Varying an antibody Fv against ApaG

The surface of the bacterial protein ApaG covered here is made mostly of β strands, with neighbouring loops and a little helix at its edge. It mixes aromatic and aliphatic side chains with small polar and charged ones. The binder is an antibody Fv. All structures and outcomes below are computed, and none rests on a binding measurement.

Target sequence: MDHLDPNRLIKIDVVTRFLPEQSDQESHRFVFAYDITISNQLNQPVQLLSRRWVVTDGNEHVQEIEGEGVVGEQPVIQPNESYQYTSGTVLATRVGSMYGHYTMETASGERFDAPIPAFTLAQPNALH

Starting design: VH: EVQLVESGGGLVQPGGSLRLSCAASGYLIFFSRINWVRQAPGKGLEWVGRIYVFYGKEQYSGKFKGRFTISADTSKNTAYLQMNSLRAEDTAVYYCAREVGDDSIDEDVWGQGTLVTVSS VL: DIQMTQSPSSLSASVGDRVTITCRSSQSIKRFLGVTKLEWYQQKPGKAPKLLIYKDSSLLSGVPSRFSGSGSGTDFTLTISSLQPEDFATYYCFQEFSYPSTFGQGTKVEIK

The predicted pose of the binder on its target:
């Protein structure tokens, strides 16, 4: 019975943006923001404790990033509510990808990883 | 290499103003948290405040009663500490430091400090 | 605001000694789900501080294993298991549990 696995009831939606004002093509610096919505479909509160990211650029260089919370917070997300935040990354290439997980804990003390599905980072209209 | 360099310190009269700069290189401050910490001569460390640049979130020690403002200019990759209504007790070396976090979990980076002397 | 009180304010010890520095918070600090934002810094004269320990017990990369941190509630400790000549410095604890963040007043360690 997979309904007892809490990570299946944490929904993670990601929208990405290229930030041209923060980027510099001559320096091979391409800055992206990702807007994340984390929705708690459990019947109890859950707290985001930490995150882990795997970032791969267009040259297949891989960087792993981990740390406490997100954006300086460890939010508690109530049942049927969502938490939204924005953060970002810098690539040496105009395209790349990210995936990872959040480590979460329920109010009853169950700790689990909520996976973040892979998403693409790309400069719009890379043919320009 | 990640570096922070403070500048703008010097001698200022009581009641005066001064703006300190914290120029970053080797990474972007846009997604990071920058702290300002000061140390009066012969004294310990004192947290002044911090900024998370992307969100514009600023937090301050209440000791300064709104006399100090932290800001950033992302086009120059630089954070600032604006100090107004300066008093003799504000004499200190001022450091900027980036927090260990999302963009560098294992790297603690501090500037070398800039001295502010408030004296007539 | 949370005040952090260190003891002792100074100490003198020989190379090889075990040294313990205590940091006490003015309010009980509960670890929320096992995470505590208490840090220990080392500062040598004329230099910027250096982070040694974060999350009360996690050793920053490159820091010698003779340094360790522990504690809970109101009491936190930094231990140097075998003091070395290069450990002459002032040590500070730093809390980020509650804003405003605060440093302890420091502990000066002198080597004979």
């Amino acid at each position: 019975m997979d309904h007892l696995d809490p990570n299946r009831l944490i929904k993670i939606d990601v929208v990405t943006r290229f930030l041209p004002e923060q980027s510099d093509q001559e320096s091979h610096r391409f800055v992206f923001a990702y807007d994340i919505t984390i929705s708690n479909q459990l019947n109890q509160p859950v707290q985001l404790l930490s995150r882990r990211w795997v970032v791969t650029d267009g040259n297949e260089h891989v960087q792993e990033i981990e740390g406490e919370g997100v954006v300086g917070e460890q939010p508690v997300i109530q049942p049927n509510e969502s938490y939204q935040y924005t953060s970002g990354t810098v690539l040496a290439t105009r395209v790349g990808s990210m995936y990872g997980h959040y480590t979460m804990e329920t109010a009853s003390g169950e700790r689990f990883d909520a996976p973040i599905p892979a998403f693409t980072l790309a400069q719009p209209n890379a043919l320009h | 290499e990640v570096q922070l360099v403070e500048s703008g310190g010097g001698l200022v009269q009581p009641g005066g103003s001064l703006r300190l700069s914290c120029a970053a290189s080797g990474y972007l401050i846009f997604f990071s948290r920058i702290n300002w910490v000061r140390q009066a001569p012969g004294k310990g460390l004192e947290w002044v405040g911090r900024i998370y640049v992307f969100y514009g979130k600023e937090q301050y020690s209440g000791k300064f009663k709104g006399r100090f403002t932290i800001s950033a200019d992302t086009s120059k990759n630089t954070a600032y500490l604006q100090m107004n209504s300066l008093r003799a007790e504000d004499t200190a070396v001022y450091y900027c430091a980036r927090e260990v976090g999302d963009d560098s979990i294992d790297e603690d980076v501090w500037g070398q400090g800039t001295l502010v002397t408030v004296s007539s | 605001d949370i005040q952090m009180t260190q003891s002792p304010s100074s100490l003198s010890a020989s190379v090889g000694d075990r040294v313990t520095i205590t940091c006490r918070s003015s309010q009980s600090i509960k670890r929320f789900l096992g995470v505590t934002k208490l840090e220990w810094y080392q500062q040598k004269p004329g230099k910027a501080p250096k982070l040694l320990i974060y999350k009360d017990s996690s050793l920053l990369s490159g820091v010698p294993s003779r340094f360790s941190g522990s504690g809970s509630g109101t009491d936190f400790t930094l231990t140097i298991s075998s003091l070395q000549p290069e450990d002459f410095a002032t040590y500070y604890c730093f809390q980020e549990f509650s804003y405003p963040s605060t440093f302890g007043q420091g502990t000066k360690v002198e080597i004979k």

Binder residues are marked HC (heavy chain, VH) or LC (light chain, VL), and unmarked residues belong to the target. Numbering runs sequentially along each chain and follows no antibody scheme. Each variant is made from the best design so far and compared with it. At first that is the starting design, which the model cannot place on the target with confidence.

With HC G101E, in CDR-H3, the modelled interface deteriorates. The mutation trades a flexible residue without a side chain for a long, acidic one. Neither version has a reliable pose, so no particular contact can be blamed, and the glycine stays.

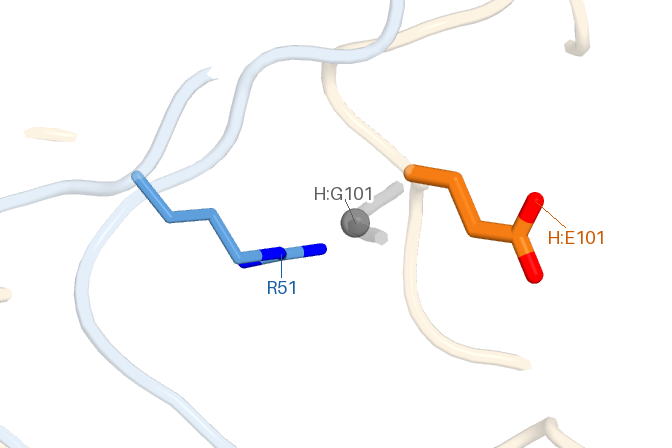
HC G101E is shown near target R51, with the old side chain in gray, the new one in orange and target residues in blue. These views use one predicted model apiece and draw its polar contacts as dashes; the discussion ignores those that don't recur across predictions.

HC L28Q, in CDR-H1, makes the modelled interface deteriorate. A hydrophobic side chain gives way to a polar amide. Lost nonpolar packing is one possible cause, but the binder's placement is uncertain both before and after. The leucine is kept.

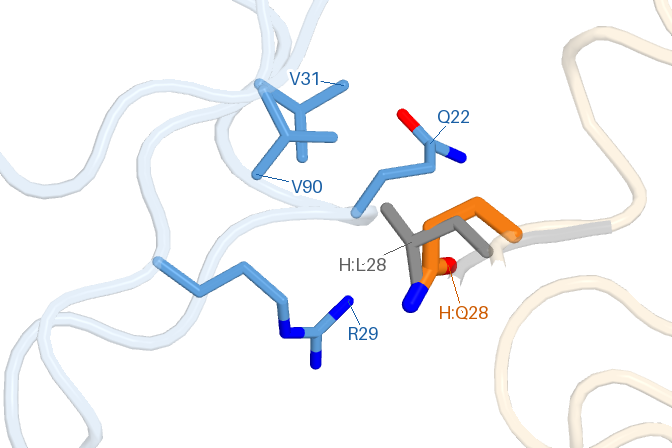
HC L28Q is shown with target Q22, R29, V31 and V90.

For HC F30E, in the same loop, the modelled interface also deteriorates. A carboxylate is much harder to bury than a phenyl ring, though there is still no dependable pose in which to check that explanation. The mutation is dropped.

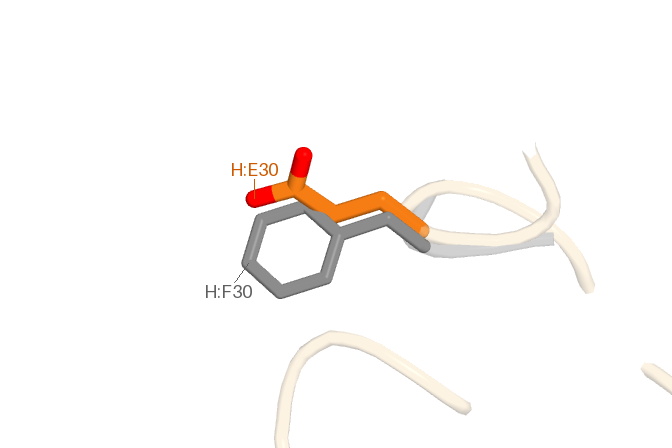
HC F30E is shown with the old binder laid onto the new pose and no target residue near enough to draw.

LC L33K, in CDR-L1, leaves the modelled interface essentially unchanged. Putting a positive charge in place of the leucine does not help the Fv settle on the target, and the starting design remains the best design so far.

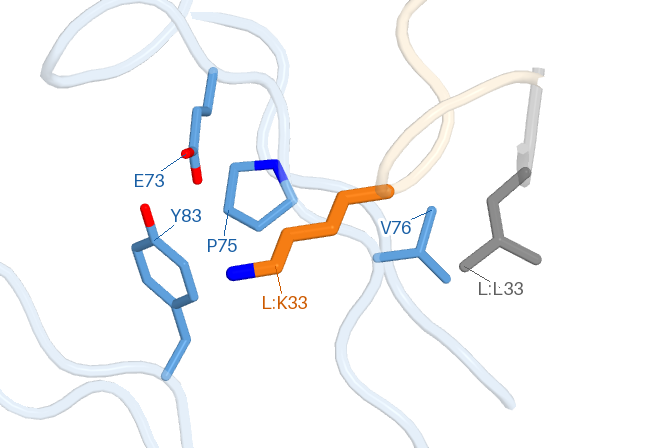
LC L33K is shown with target E73, P75, V76 and Y83, the old binder laid onto the new pose.

With LC G34Q, the next position in CDR-L1, the modelled interface improves. The Fv now takes a definite pose, in which the glutamine only grazes target Q74. So light a contact hardly explains the gain, and replacing glycine may act mainly by restricting the shapes the loop can adopt. LC G34Q is carried forward.

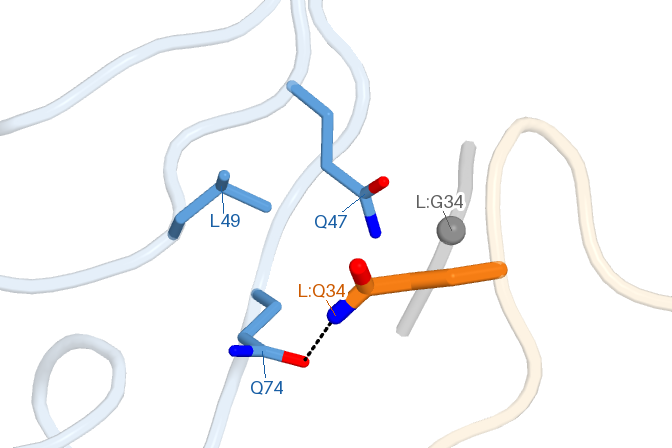
LC G34Q is shown with target Q47, L49 and Q74, the old binder laid onto the new pose.

HC F31Y, in CDR-H1, causes the modelled interface to deteriorate. The phenylalanine lies against target L19, V31, A33, S87 and G88, a patch of aliphatic and small residues well suited to a flat, nonpolar ring. With tyrosine the pose becomes unreliable. The added hydroxyl probably lacks either room or a hydrogen-bond partner there, and phenylalanine stays.

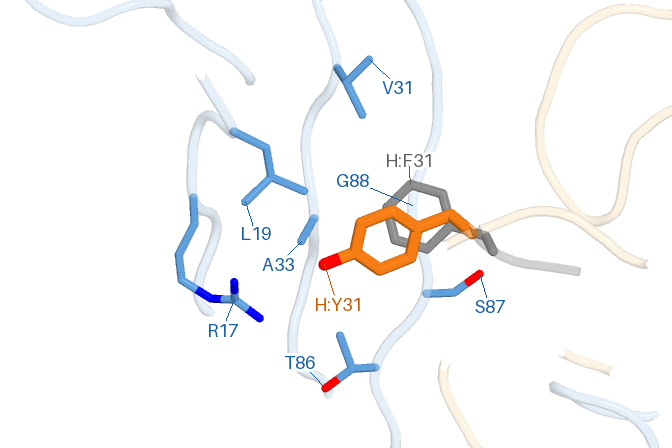
HC F31Y is shown among target R17, L19, V31, A33, T86, S87 and G88.

The framework mutation LC Y54R makes no appreciable difference to the modelled interface. The tyrosine has no consistent target contact in this design, and the arginine only brushes E68 despite their opposite charges. Elsewhere, HC D103 loses its hydrogen bond to target Y34. Any electrostatic benefit appears small or offset, and the variant is set aside.

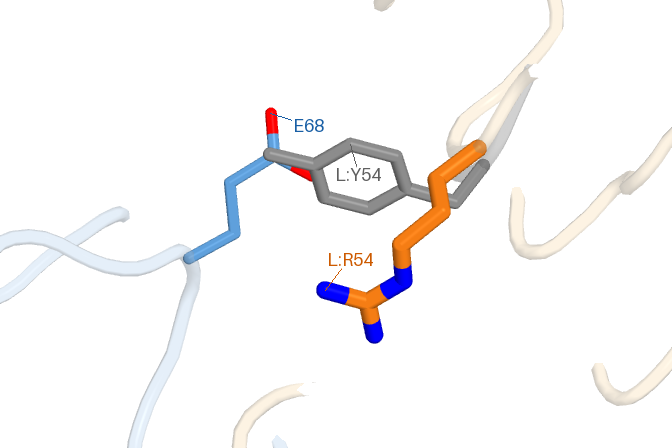
LC Y54R is shown beside target E68.

When CDR-H3 takes HC V100R, the modelled interface improves. The valine makes no lasting contact with the target, while the arginine just reaches E68. The clearer changes lie elsewhere: framework residue HC T74 gains a hydrogen bond to target Q22, and LC L33 packs against P45 and forms a backbone hydrogen bond with Q47. A positive charge near E68, in an otherwise acidic CDR-H3, may help the whole Fv seat itself. HC V100R joins LC G34Q in the best design so far.

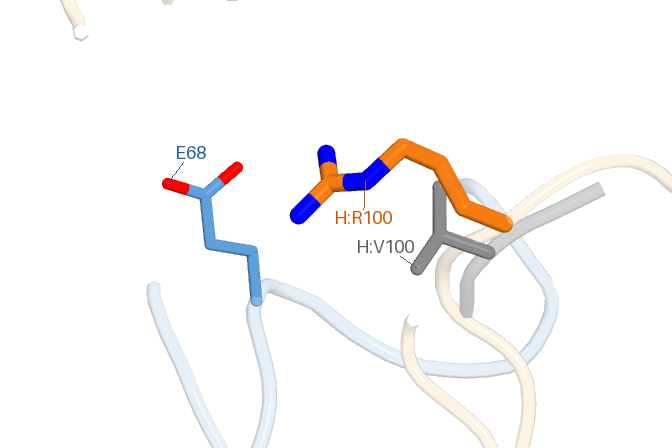
HC V100R is shown beside target E68.

Under HC G101D, the modelled interface deteriorates sharply. The glycine sits in light contact with target R51, E68, V71 and G72, and with aspartate the pose is no longer trustworthy. Glutamate at this position also did harm. Both results would fit a spot too tight for a side chain, repulsion from E68, or a backbone shape that needs glycine. Only acidic replacements have been tried, so these causes cannot be separated. The glycine remains.

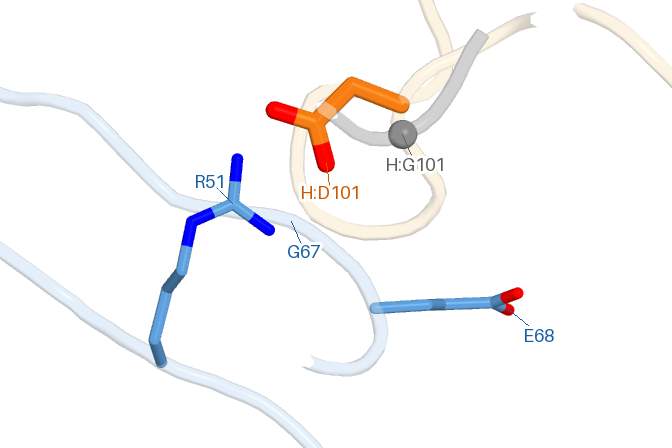
HC G101D is shown with target R51, G67 and E68, the variant laid onto the earlier design's pose.

After LC L33I, the modelled interface is about as good as before. Leucine packs against target P45, V76 and A107 and has its backbone hydrogen bond with Q47, whereas isoleucine rests against Q47 and E105. The neighbouring LC F32 picks up Q47, V76 and T106. Meanwhile, the hydrogen bonds from HC R33 to the V71 backbone and from HC T74 to Q22 disappear, as does the packing that LC Y54 had by now made on E68. Gains and losses seem to cancel, and the leucine is retained.

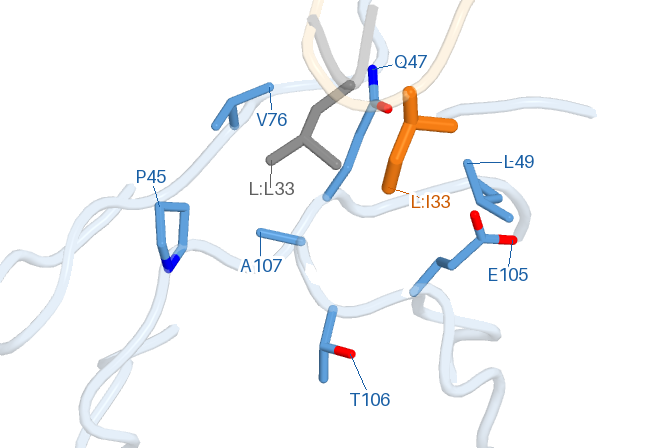
LC L33I is shown with target P45, Q47, L49, V76, E105, T106 and A107.

HC D102N, in CDR-H3, makes the modelled interface deteriorate severely. The aspartate residue has a backbone hydrogen bond with target R51, and the asparagine variant cannot be placed with confidence. The side chains are nearly the same size, so the lost charge is the likely cause. The carboxylate may be attracted to R51 or may hold the loop in shape, neither of which the backbone contact alone would reveal. Aspartate stays.

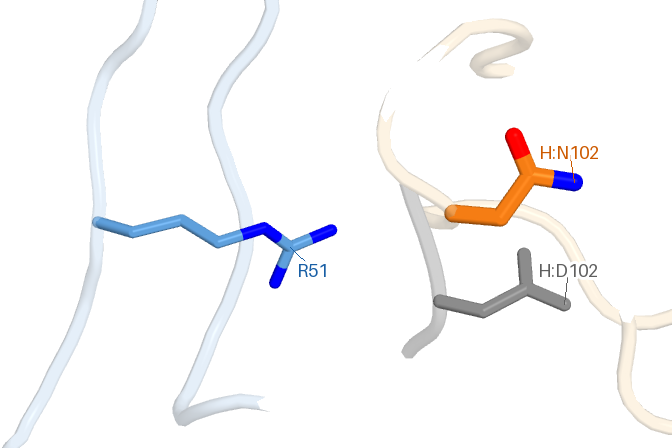
HC D102N is shown beside target R51.

Further along CDR-H3, HC D106L leads the modelled interface to deteriorate. The aspartate has only a glancing contact with target G67, yet with leucine the pose becomes uncertain. That contact does not account for the result, and the aspartate may instead support the loop's conformation. It is kept.

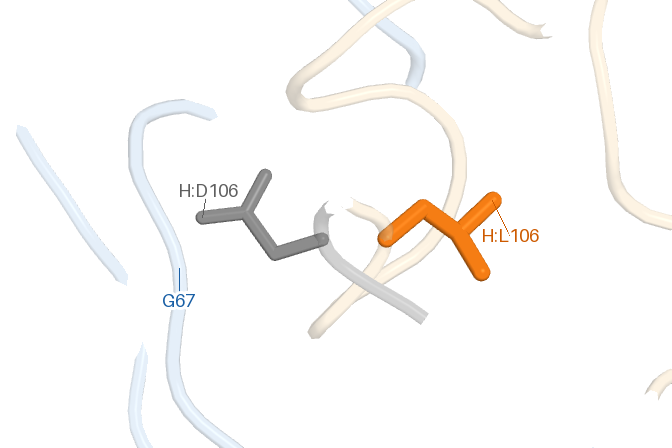
HC D106L is shown beside target G67.

With HC S104I, also in CDR-H3, the modelled interface improves. Serine skims target I65, while the larger isoleucine makes light contact with Q63, G88, T89 and V90. A branched hydrophobic side chain plausibly suits the surface around V90 better than a small hydroxyl does. CDR-L1 adjusts too: LC Q34 now packs against Q47 and hydrogen-bonds to it, while LC L33 gives up P45, V76 and its backbone bond with Q47. The gain may therefore not be wholly local. HC S104I is carried forward.

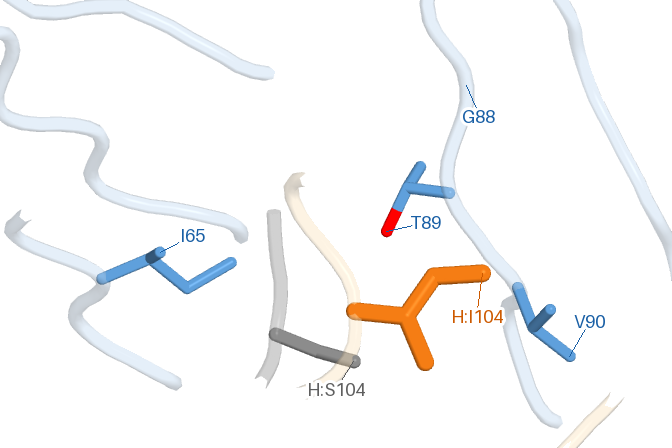
HC S104I is shown with target I65, G88, T89 and V90.

For the adjacent mutation, HC D103T, the modelled interface deteriorates by a wide margin. The aspartate forms a salt bridge with target R51, hydrogen-bonds to Y34, W53 and S87, and packs against the rings of Y34 and W53. This cluster of donors around a positive charge is a natural site for a carboxylate. Neutral threonine leaves it and only grazes Q63 and I65, and the pose shifts. HC R33 and HC D102 lose their hydrogen bonds with V71 and R51, and LC Q34 stops packing on Q47. New contacts in CDR-H2, from HC Y52 to S87 and from HC Y55 to V71 and T86, do not compensate. The aspartate appears to anchor the pose and is retained.

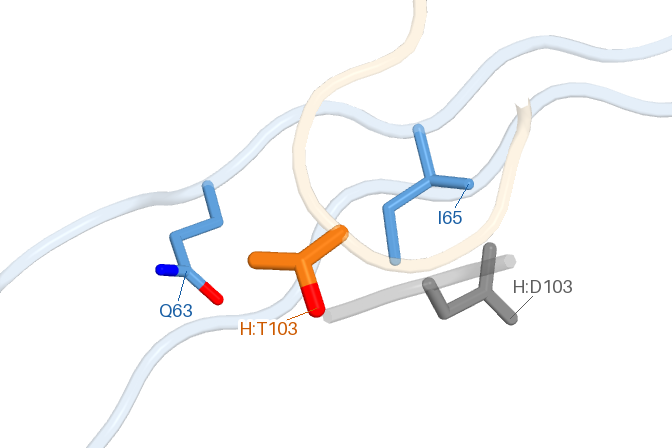
HC D103T is shown with target Q63 and I65, the old binder laid onto the new pose.

Back in CDR-H1, HC F30L leaves the modelled interface much as it was. Phenylalanine packs against target L19 and Q22, and leucine keeps only Q22. LC F32 gains packing on A107, while LC Q34 loses its hold on Q47. The aromatic ring seems dispensable, but this variant brings no advantage and is not adopted.

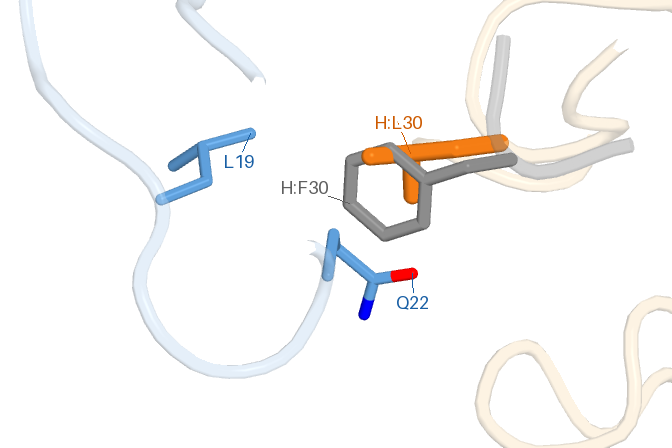
HC F30L is shown with target L19 and Q22.

With HC F30I, the modelled interface improves. Like leucine, isoleucine keeps Q22 and releases L19, and LC Q34 again loses Q47. This time LC L33 regains its packing on V76. The local contacts do not explain why isoleucine does better than leucine, although its β-branching may favor a more suitable CDR-H1 shape. The mutation is kept.

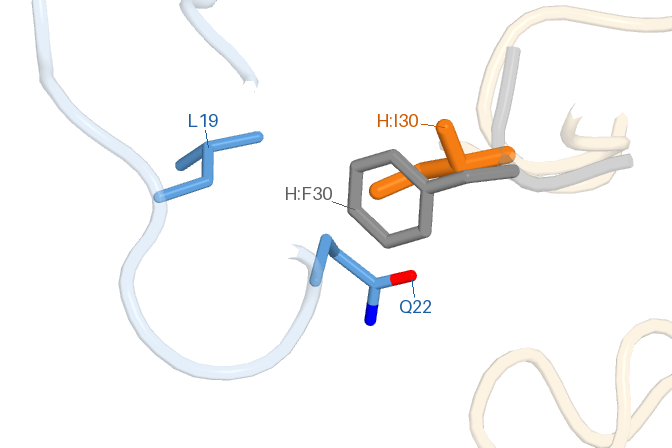
HC F30I is shown with target L19 and Q22.

The best design overall carries HC F30I + HC V100R + HC S104I + LC G34Q. Its modelled interface is greatly improved over the start, though the prediction is only moderately confident.

Final design: VH: EVQLVESGGGLVQPGGSLRLSCAASGYLIIFSRINWVRQAPGKGLEWVGRIYVFYGKEQYSGKFKGRFTISADTSKNTAYLQMNSLRAEDTAVYYCARERGDDIIDEDVWGQGTLVTVSS VL: DIQMTQSPSSLSASVGDRVTITCRSSQSIKRFLQVTKLEWYQQKPGKAPKLLIYKDSSLLSGVPSRFSGSGSGTDFTLTISSLQPEDFATYYCFQEFSYPSTFGQGTKVEIK

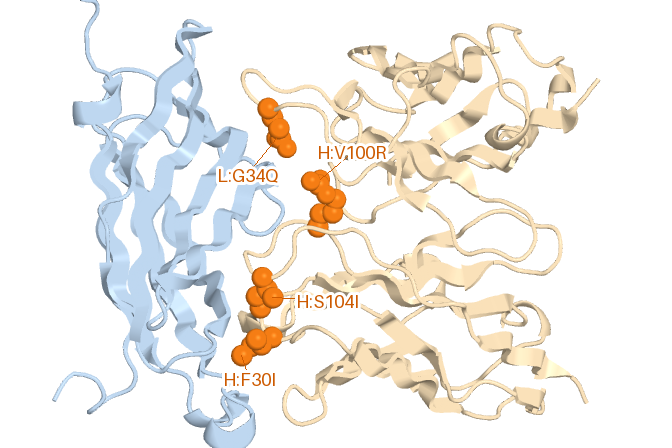
The whole final complex is shown with the target in pale blue, the binder in pale orange and the side chains that differ from the start as orange spheres.

Against this surface of ApaG, the predictions favor a CDR-H3 that sets an aspartate, HC D103, into the site formed by target Y34, R51, W53 and S87. They favor glycine at HC 101 and aspartate at HC 102 and HC 106 around it, with arginine at HC 100 near E68 and isoleucine at HC 104 against V90. In CDR-H1, they favor phenylalanine at HC 31 on the L19, A33, S87 and G88 patch, and a hydrophobic residue at HC 30 against Q22, with isoleucine the best of those tried. In CDR-L1, glutamine is preferred to glycine at LC 34, perhaps for loop shape, while LC F32 and LC L33 provide nonpolar packing across P45, Q47, V76 and A107.

Other contacts support the final model, though the variants do not establish their individual worth. HC L28 packs on R29, HC Y52 on V71 and HC F54 on T86. HC R33, HC Y55 and LC K37 hydrogen-bond to the backbone of V71, T86 and G72 respectively, and HC T74 bonds to Q22. Target E68 is met by packing from LC Y54 and a salt bridge from LC K55.

The predictions argue most strongly against removing the carboxylate at HC 102 or HC 103 and against an acidic side chain at HC 101. They also disfavor tyrosine at HC 31 and leucine at HC 106 and, less certainly because no reliable pose was available, glutamine at HC 28 and glutamate at HC 30.